# Tuning a minibinder against BetI, one mutation at a time

The target is the transcriptional regulator BetI from Mycobacteriales.

Target sequence: MSESSTPADLLERRRPGLRERKKQQTRERIIDVALELCDAQGFDATTVEQIADAADVSPRTVNRYFESKEEIVIAPIEVWGQAMAEYLRAQPPHDNELQAMLDGFLALTDRIIEADEPVPFRWFQQMQNIIRGSAAVRARSLDAGEHKTQQMCDVLAERIGQPADSLPVRLLLGTWHTIMRVGTEVEAVDGNCATSARGMADAVVAAYREFLRICGNVCVSSPTSDSDPSAR

Starting binder: SNQAMIELYESIFDSVYDIFLRVDYDYDEEDRQKGLDELDGKIDEKVDEYAKAVGLSEEEKEALLAQLRKEYREAFLILLEETRDD

All structures and binding effects described here come from computation rather than measurement.

## 1. I to S at position 6

Changing I to S at position 6, in the binder's first helix, is predicted to leave binding about the same. I6 only grazes the target's M1, and the smaller, polar serine only grazes its S2, so there seems to be little to gain or lose. The starting design remains the current lead.

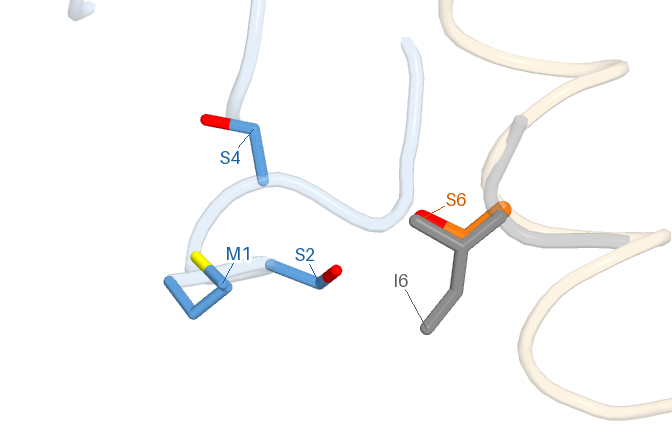
I to S at position 6 near target M1, S2 and S4, with the old side chain in gray, the new one in orange and target residues in blue. In every panel, a dashed line is a polar contact in that particular model; some don't hold up in repeat predictions, and the text doesn't count them.

## 2. F to V at position 20

The mutation F to V at position 20 is predicted to improve binding. In helix 1, the phenylalanine lies against the target's L18 and K22. Valine gives up that packing and keeps only the backbone hydrogen bond to K22.

Nearby, binder L21 now reaches target L18 and binder T83 forms a hydrogen bond to target K22, although binder Y17 loses one to target R21. Removing the bulky ring may let its neighbors settle more closely against the target. This candidate becomes the current lead.

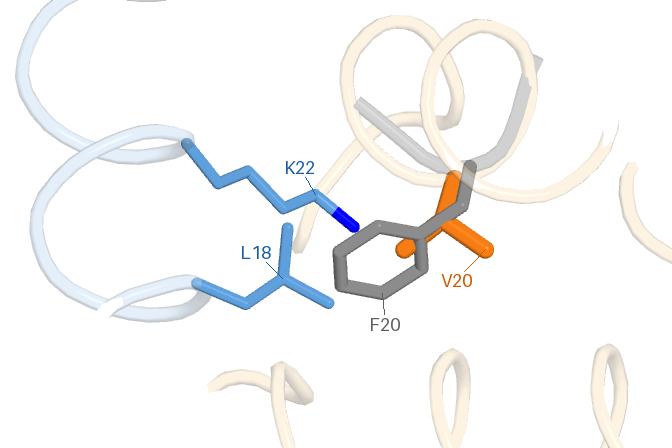
F to V at position 20, beside target L18 and K22.

## 3. V to T at position 20

Predicted binding hardly moves with V to T at position 20. Threonine has nearly the shape of valine, with a hydroxyl replacing one methyl group. The backbone bond to target K22 persists, and binder Y17 regains its bond to target R21. Compact size may matter more here than polarity. The current lead keeps V20.

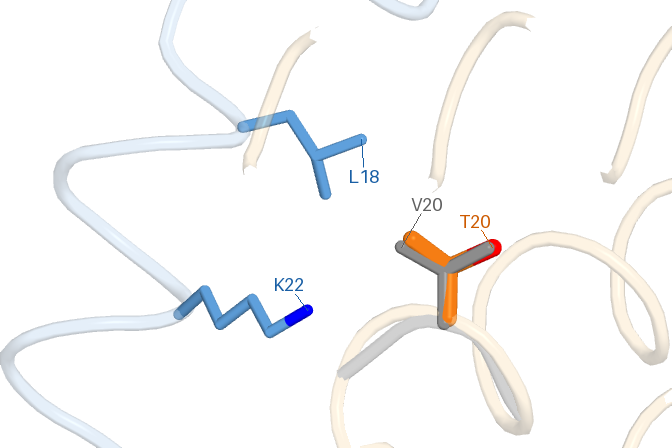
V to T at position 20, with target L18 and K22.

## 4. D to Q at position 85

In the binder's tail, D to Q at position 85 makes no clear difference to predicted binding. The aspartate forms a salt bridge with target R64, whereas the neutral glutamine merely brushes target R19. A charge pair so near the chain's end may be too mobile to contribute much. D85 stays.

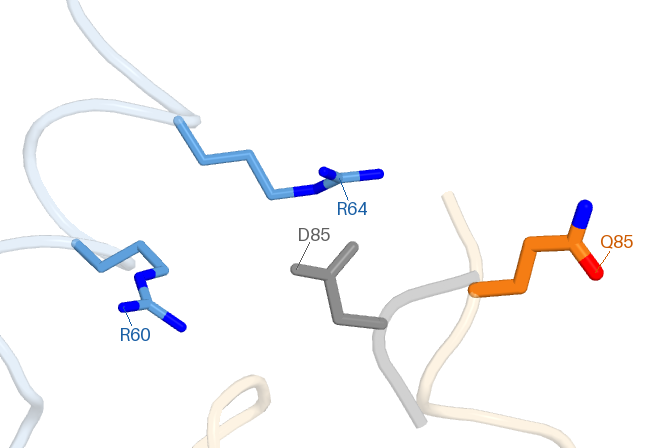
D to Q at position 85, shown with target R60 and R64.

## 5. Y to P at position 25

This candidate carries Y to P at position 25, which is predicted to improve binding. From the loop after helix 1, the tyrosine touches the target's K22, K23 and Y65, with hydrogen bonds to Y65 and the K23 backbone. Proline gives up those bonds and rests against target K22 and T26.

Elsewhere, the backbone of binder R22 gains a hydrogen bond to target R29, and binder K34 pairs with target D56, while some packing against target L10 and S58 is lost. Proline restricts the backbone, so it may hold the loop in a shape that suits this surface. P25 joins V20 in the current lead.

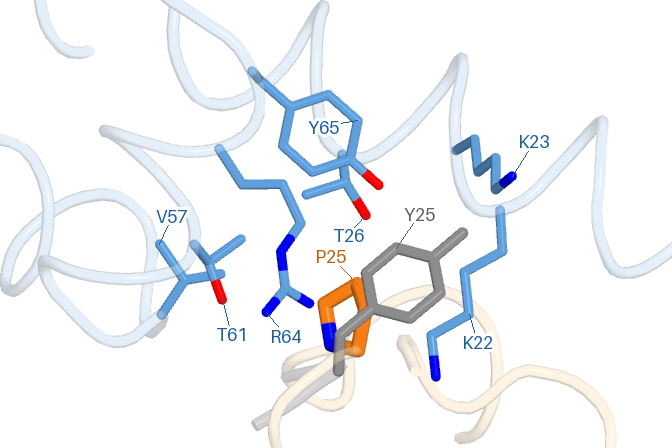
Y to P at position 25, among target residues including K22, K23, T26 and Y65.

## 6. A to I at position 75

Binding is predicted to improve with A to I at position 75, in helix 3. Alanine scarcely reaches target L11, while the longer isoleucine fits against both P7 and L11. Covering this nonpolar patch is a plausible source of the gain.

The surroundings adjust too. Binder Y9 shifts from target S5 to P7, binder E10 meets target L10, and binder D86 forms a salt bridge with target R19. The binder's E71 and I78 lose their contacts with the patch. The current lead takes on I75.

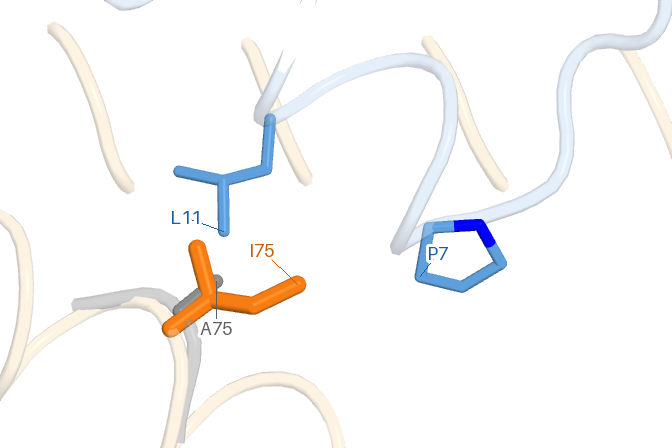
A to I at position 75, next to target P7 and L11.

## 7. D to P at position 14

Back in helix 1, D to P at position 14 is predicted to impair binding. The aspartate makes a salt bridge with target R14, and proline has no lasting contact with the target. Proline also lacks the backbone NH that a helix uses for hydrogen bonding, so the cost could reflect the lost charge, a strained helix or both. The mutation is dropped.

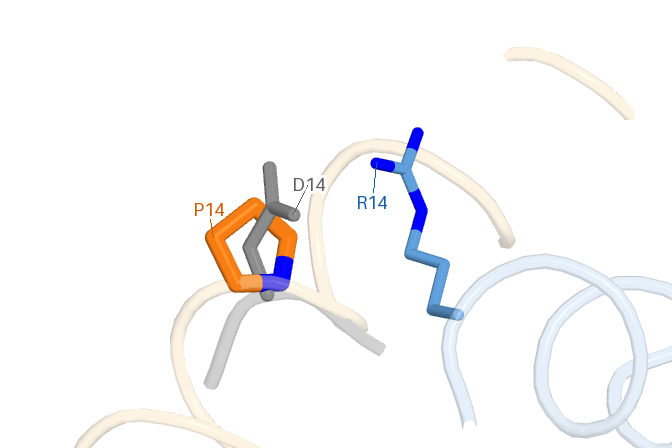
D to P at binder position 14, opposite target R14.

## 8. R to K at position 84

Swapping R to K at position 84 leaves predicted binding essentially unchanged. This tail residue bonds to target R19 through its backbone, which lysine does just as arginine did. The current lead retains R84.

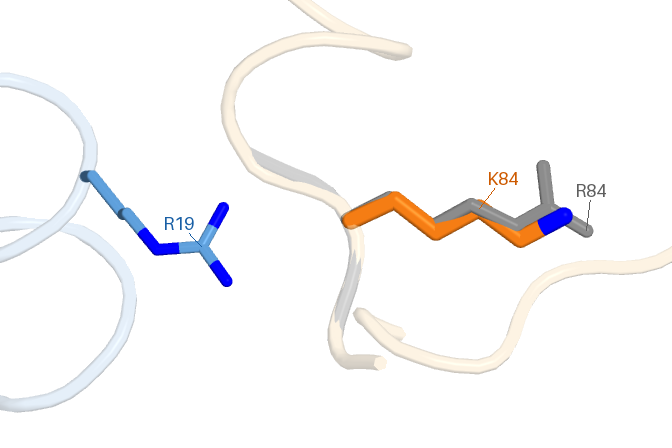
R to K at position 84, with target R19.

## 9. Y to I at position 9

With Y to I at position 9, the candidate is predicted to bind about as well as the current lead. The tyrosine in helix 1 sits against target T6 and P7, and isoleucine against S5 and P7. Binder E82 also picks up packing with target R15. Either side chain appears able to cover P7, and Y9 is kept.

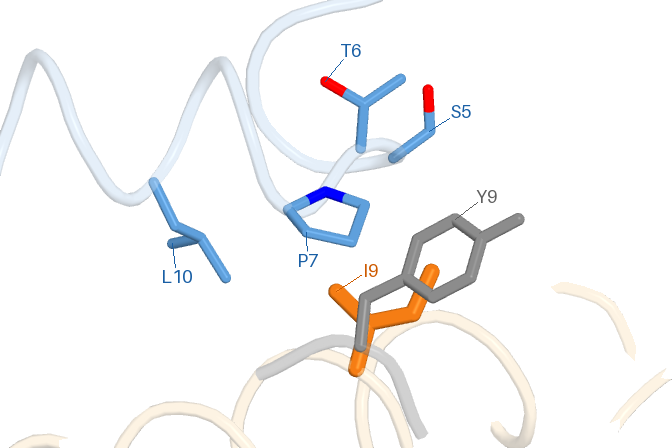
Y to I at position 9, near target S5, T6, P7 and L10.

## 10. D to L at position 14

The change from D to L at position 14 is predicted to impair binding. Leucine only skims target R14 and cannot replace the salt bridge. Since leucine is comfortable in helices, this result and the proline one together point to the missing negative charge as a shared cause. The binder keeps D14.

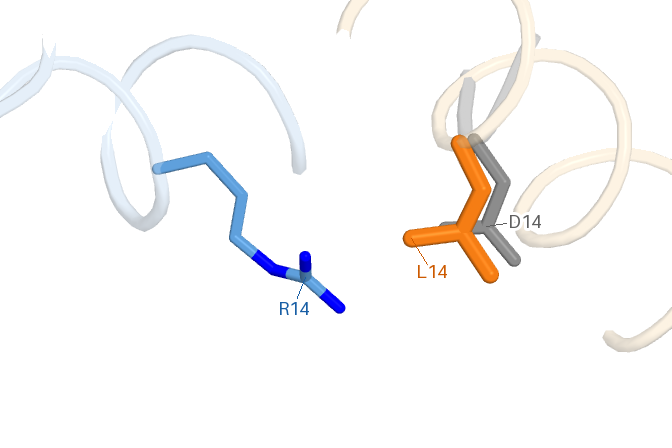
D to L at binder position 14, beside target R14.

## 11. L to Y at position 21

Near the end of helix 1, L to Y at position 21 is predicted to impair binding severely. Leucine nestles among the target's L18, R21, K22 and Q25. Tyrosine touches the same residues and adds a hydrogen bond to R21, plus a backbone bond to target R29. Its neighbor on the binder, Y17, stops packing against target R21 and gains a bond to the backbone of target R14.

The contacts alone do not explain so large a penalty. One possibility is that a long, rigid ring with a polar tip fits poorly in a space suited to leucine. The current lead is unchanged.

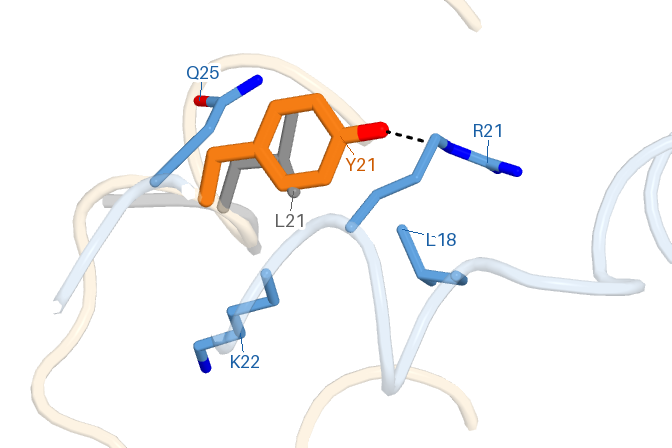
L to Y at position 21, among target L18, R21, K22 and Q25.

## 12. R to Q at position 84

The prediction for R to Q at position 84 is neutral. Glutamine removes the positive charge but preserves the backbone hydrogen bond to target R19. As with lysine, the side chain seems to matter little, and R84 stays.

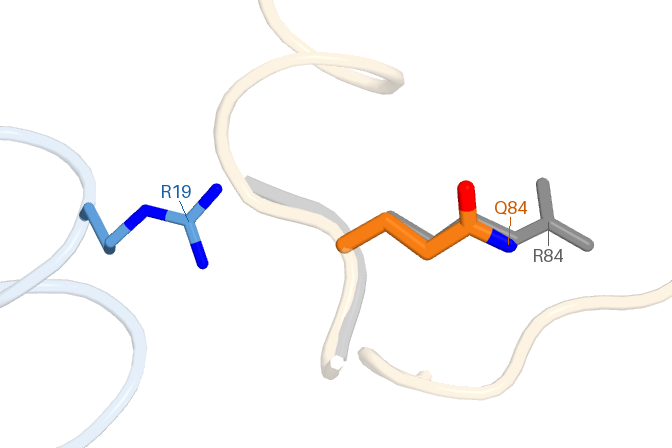
R to Q at position 84, next to target R19.

## 13. I to V at position 75

Trimming I to V at position 75 has little effect on predicted binding. Valine still meets target P7 but no longer packs against L11. The binder's I78 and E71 return to L11 and P7 respectively, which may make up for the missing carbon. The current lead continues with I75.

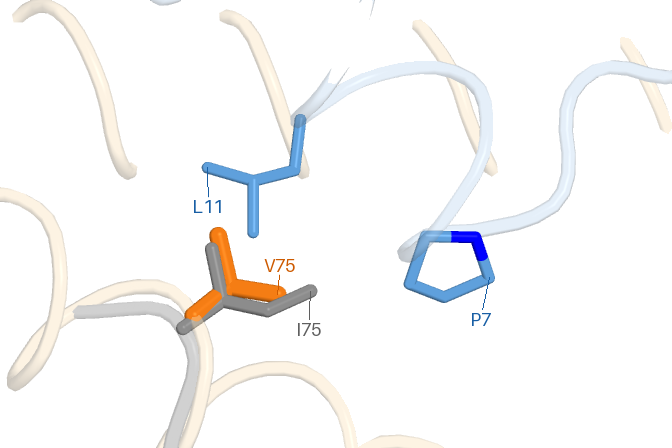
I to V at position 75, with target P7 and L11.

## 14. D to W at position 86

At the binder's last residue, D to W at position 86 is predicted to neither improve nor impair binding. The salt bridge with target R19 disappears, the backbone bond to target R64 survives, and the large ring finds no packing partner. This tail charge also looks dispensable on its own. The mutation is not carried forward.

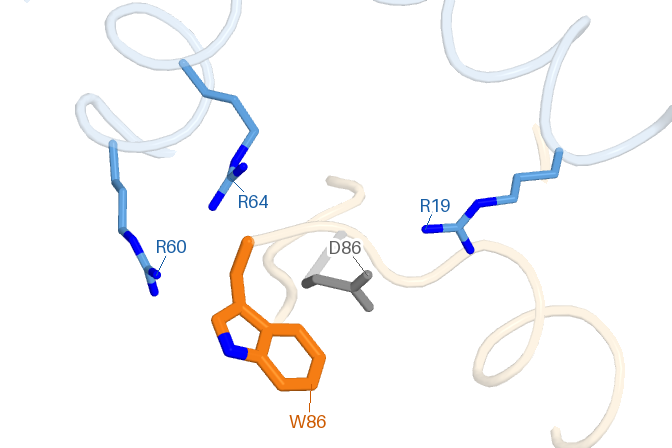
D to W at position 86, near target R19, R60 and R64.

## 15. F to I at position 13

Predicted binding holds steady after F to I at position 13, in helix 1. Phenylalanine contacts the target's L10, L11 and R14, while isoleucine keeps both leucines and trades R14 for P7. Binder Y17 shifts its contacts from target R21 to L11 and the R15 backbone. A sizable nonpolar side chain seems sufficient, with or without a ring. F13 remains.

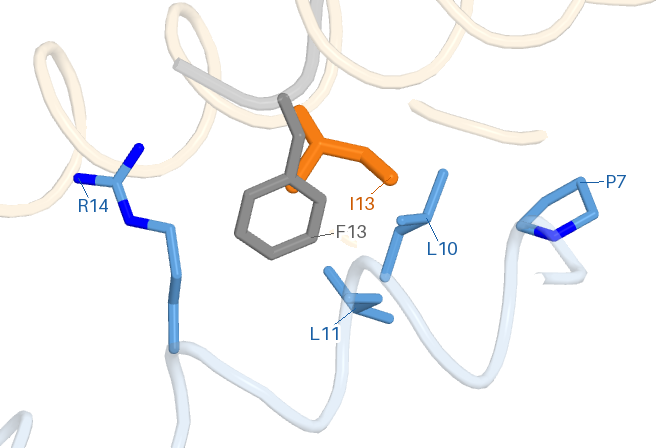
F to I at position 13, facing target P7, L10, L11 and R14.

## 16. D to Y at position 85

The candidate with D to Y at position 85 comes out level with the current lead in predicted binding. Tyrosine loses the salt bridge to target R64, but lies against R64 and Y65 and bonds to the R64 backbone. Binder D26 takes over the pairing with R64 while losing its bond to target S58. These exchanges may roughly cancel, and D85 is retained.

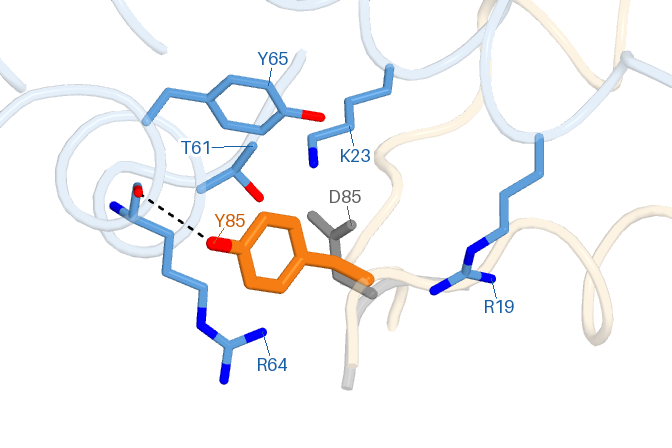
D to Y at position 85, with target residues including R19, R64 and Y65.

## 17. L to F at position 21

Mutating L to F at position 21 is predicted to impair binding. Phenylalanine keeps leucine's contacts with target L18, R21, K22 and Q25, and its backbone bonds to target R29 in place of binder R22. Binder Y17 again loses its packing against target R21, and binder T83 loses its packing against target R19.

Both aromatic replacements disturb Y17, which suggests crowding. Tyrosine's extra hydroxyl may explain its larger penalty. L21 stays.

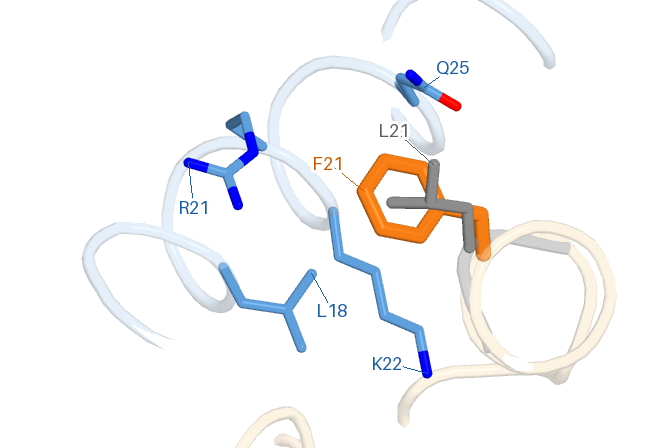
L to F at position 21, surrounded by target L18, R21, K22 and Q25.

## What BetI wants from a binder

The best design combines F to V at position 20, Y to P at position 25 and A to I at position 75. It is predicted to bind far better than the starting design, and its interface is modelled with confidence.

Final binder: SNQAMIELYESIFDSVYDIVLRVDPDYDEEDRQKGLDELDGKIDEKVDEYAKAVGLSEEEKEALLAQLRKEYREIFLILLEETRDD

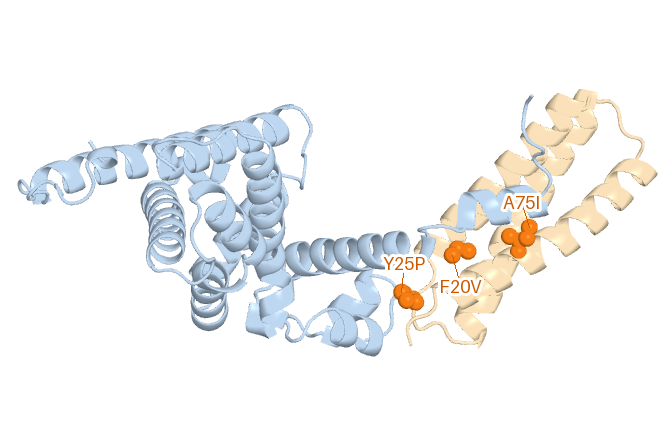
The final complex, with the target in pale blue, the binder in pale orange and the side chains that differ from the start as orange spheres.

The predictions favor nonpolar cover for the target's P7, L10, L11 and L18, supplied mainly by binder positions 9, 13, 17 and 21 in helix 1 and 72, 75 and 79 in helix 3. Position 75 does well with isoleucine or valine, and positions 9 and 13 accept isoleucine in place of a ring. Near target K22, they favor a compact valine or threonine at 20, leucine at 21 and proline at 25.

Acidic residues meet the target's many arginines, and the best-supported pairing is binder D14 with target R14. Binder D26 and E82 pair with target R60 and R15, and binder D24 bonds to target S58 and T61, though these positions are untested. The tail, from 84 to 86, tolerates each single mutation tried. For predicted binding, the things to avoid are losing the negative charge at 14, leaving just an alanine at 75, and placing aromatic bulk at 20, 25 or, above all, 21.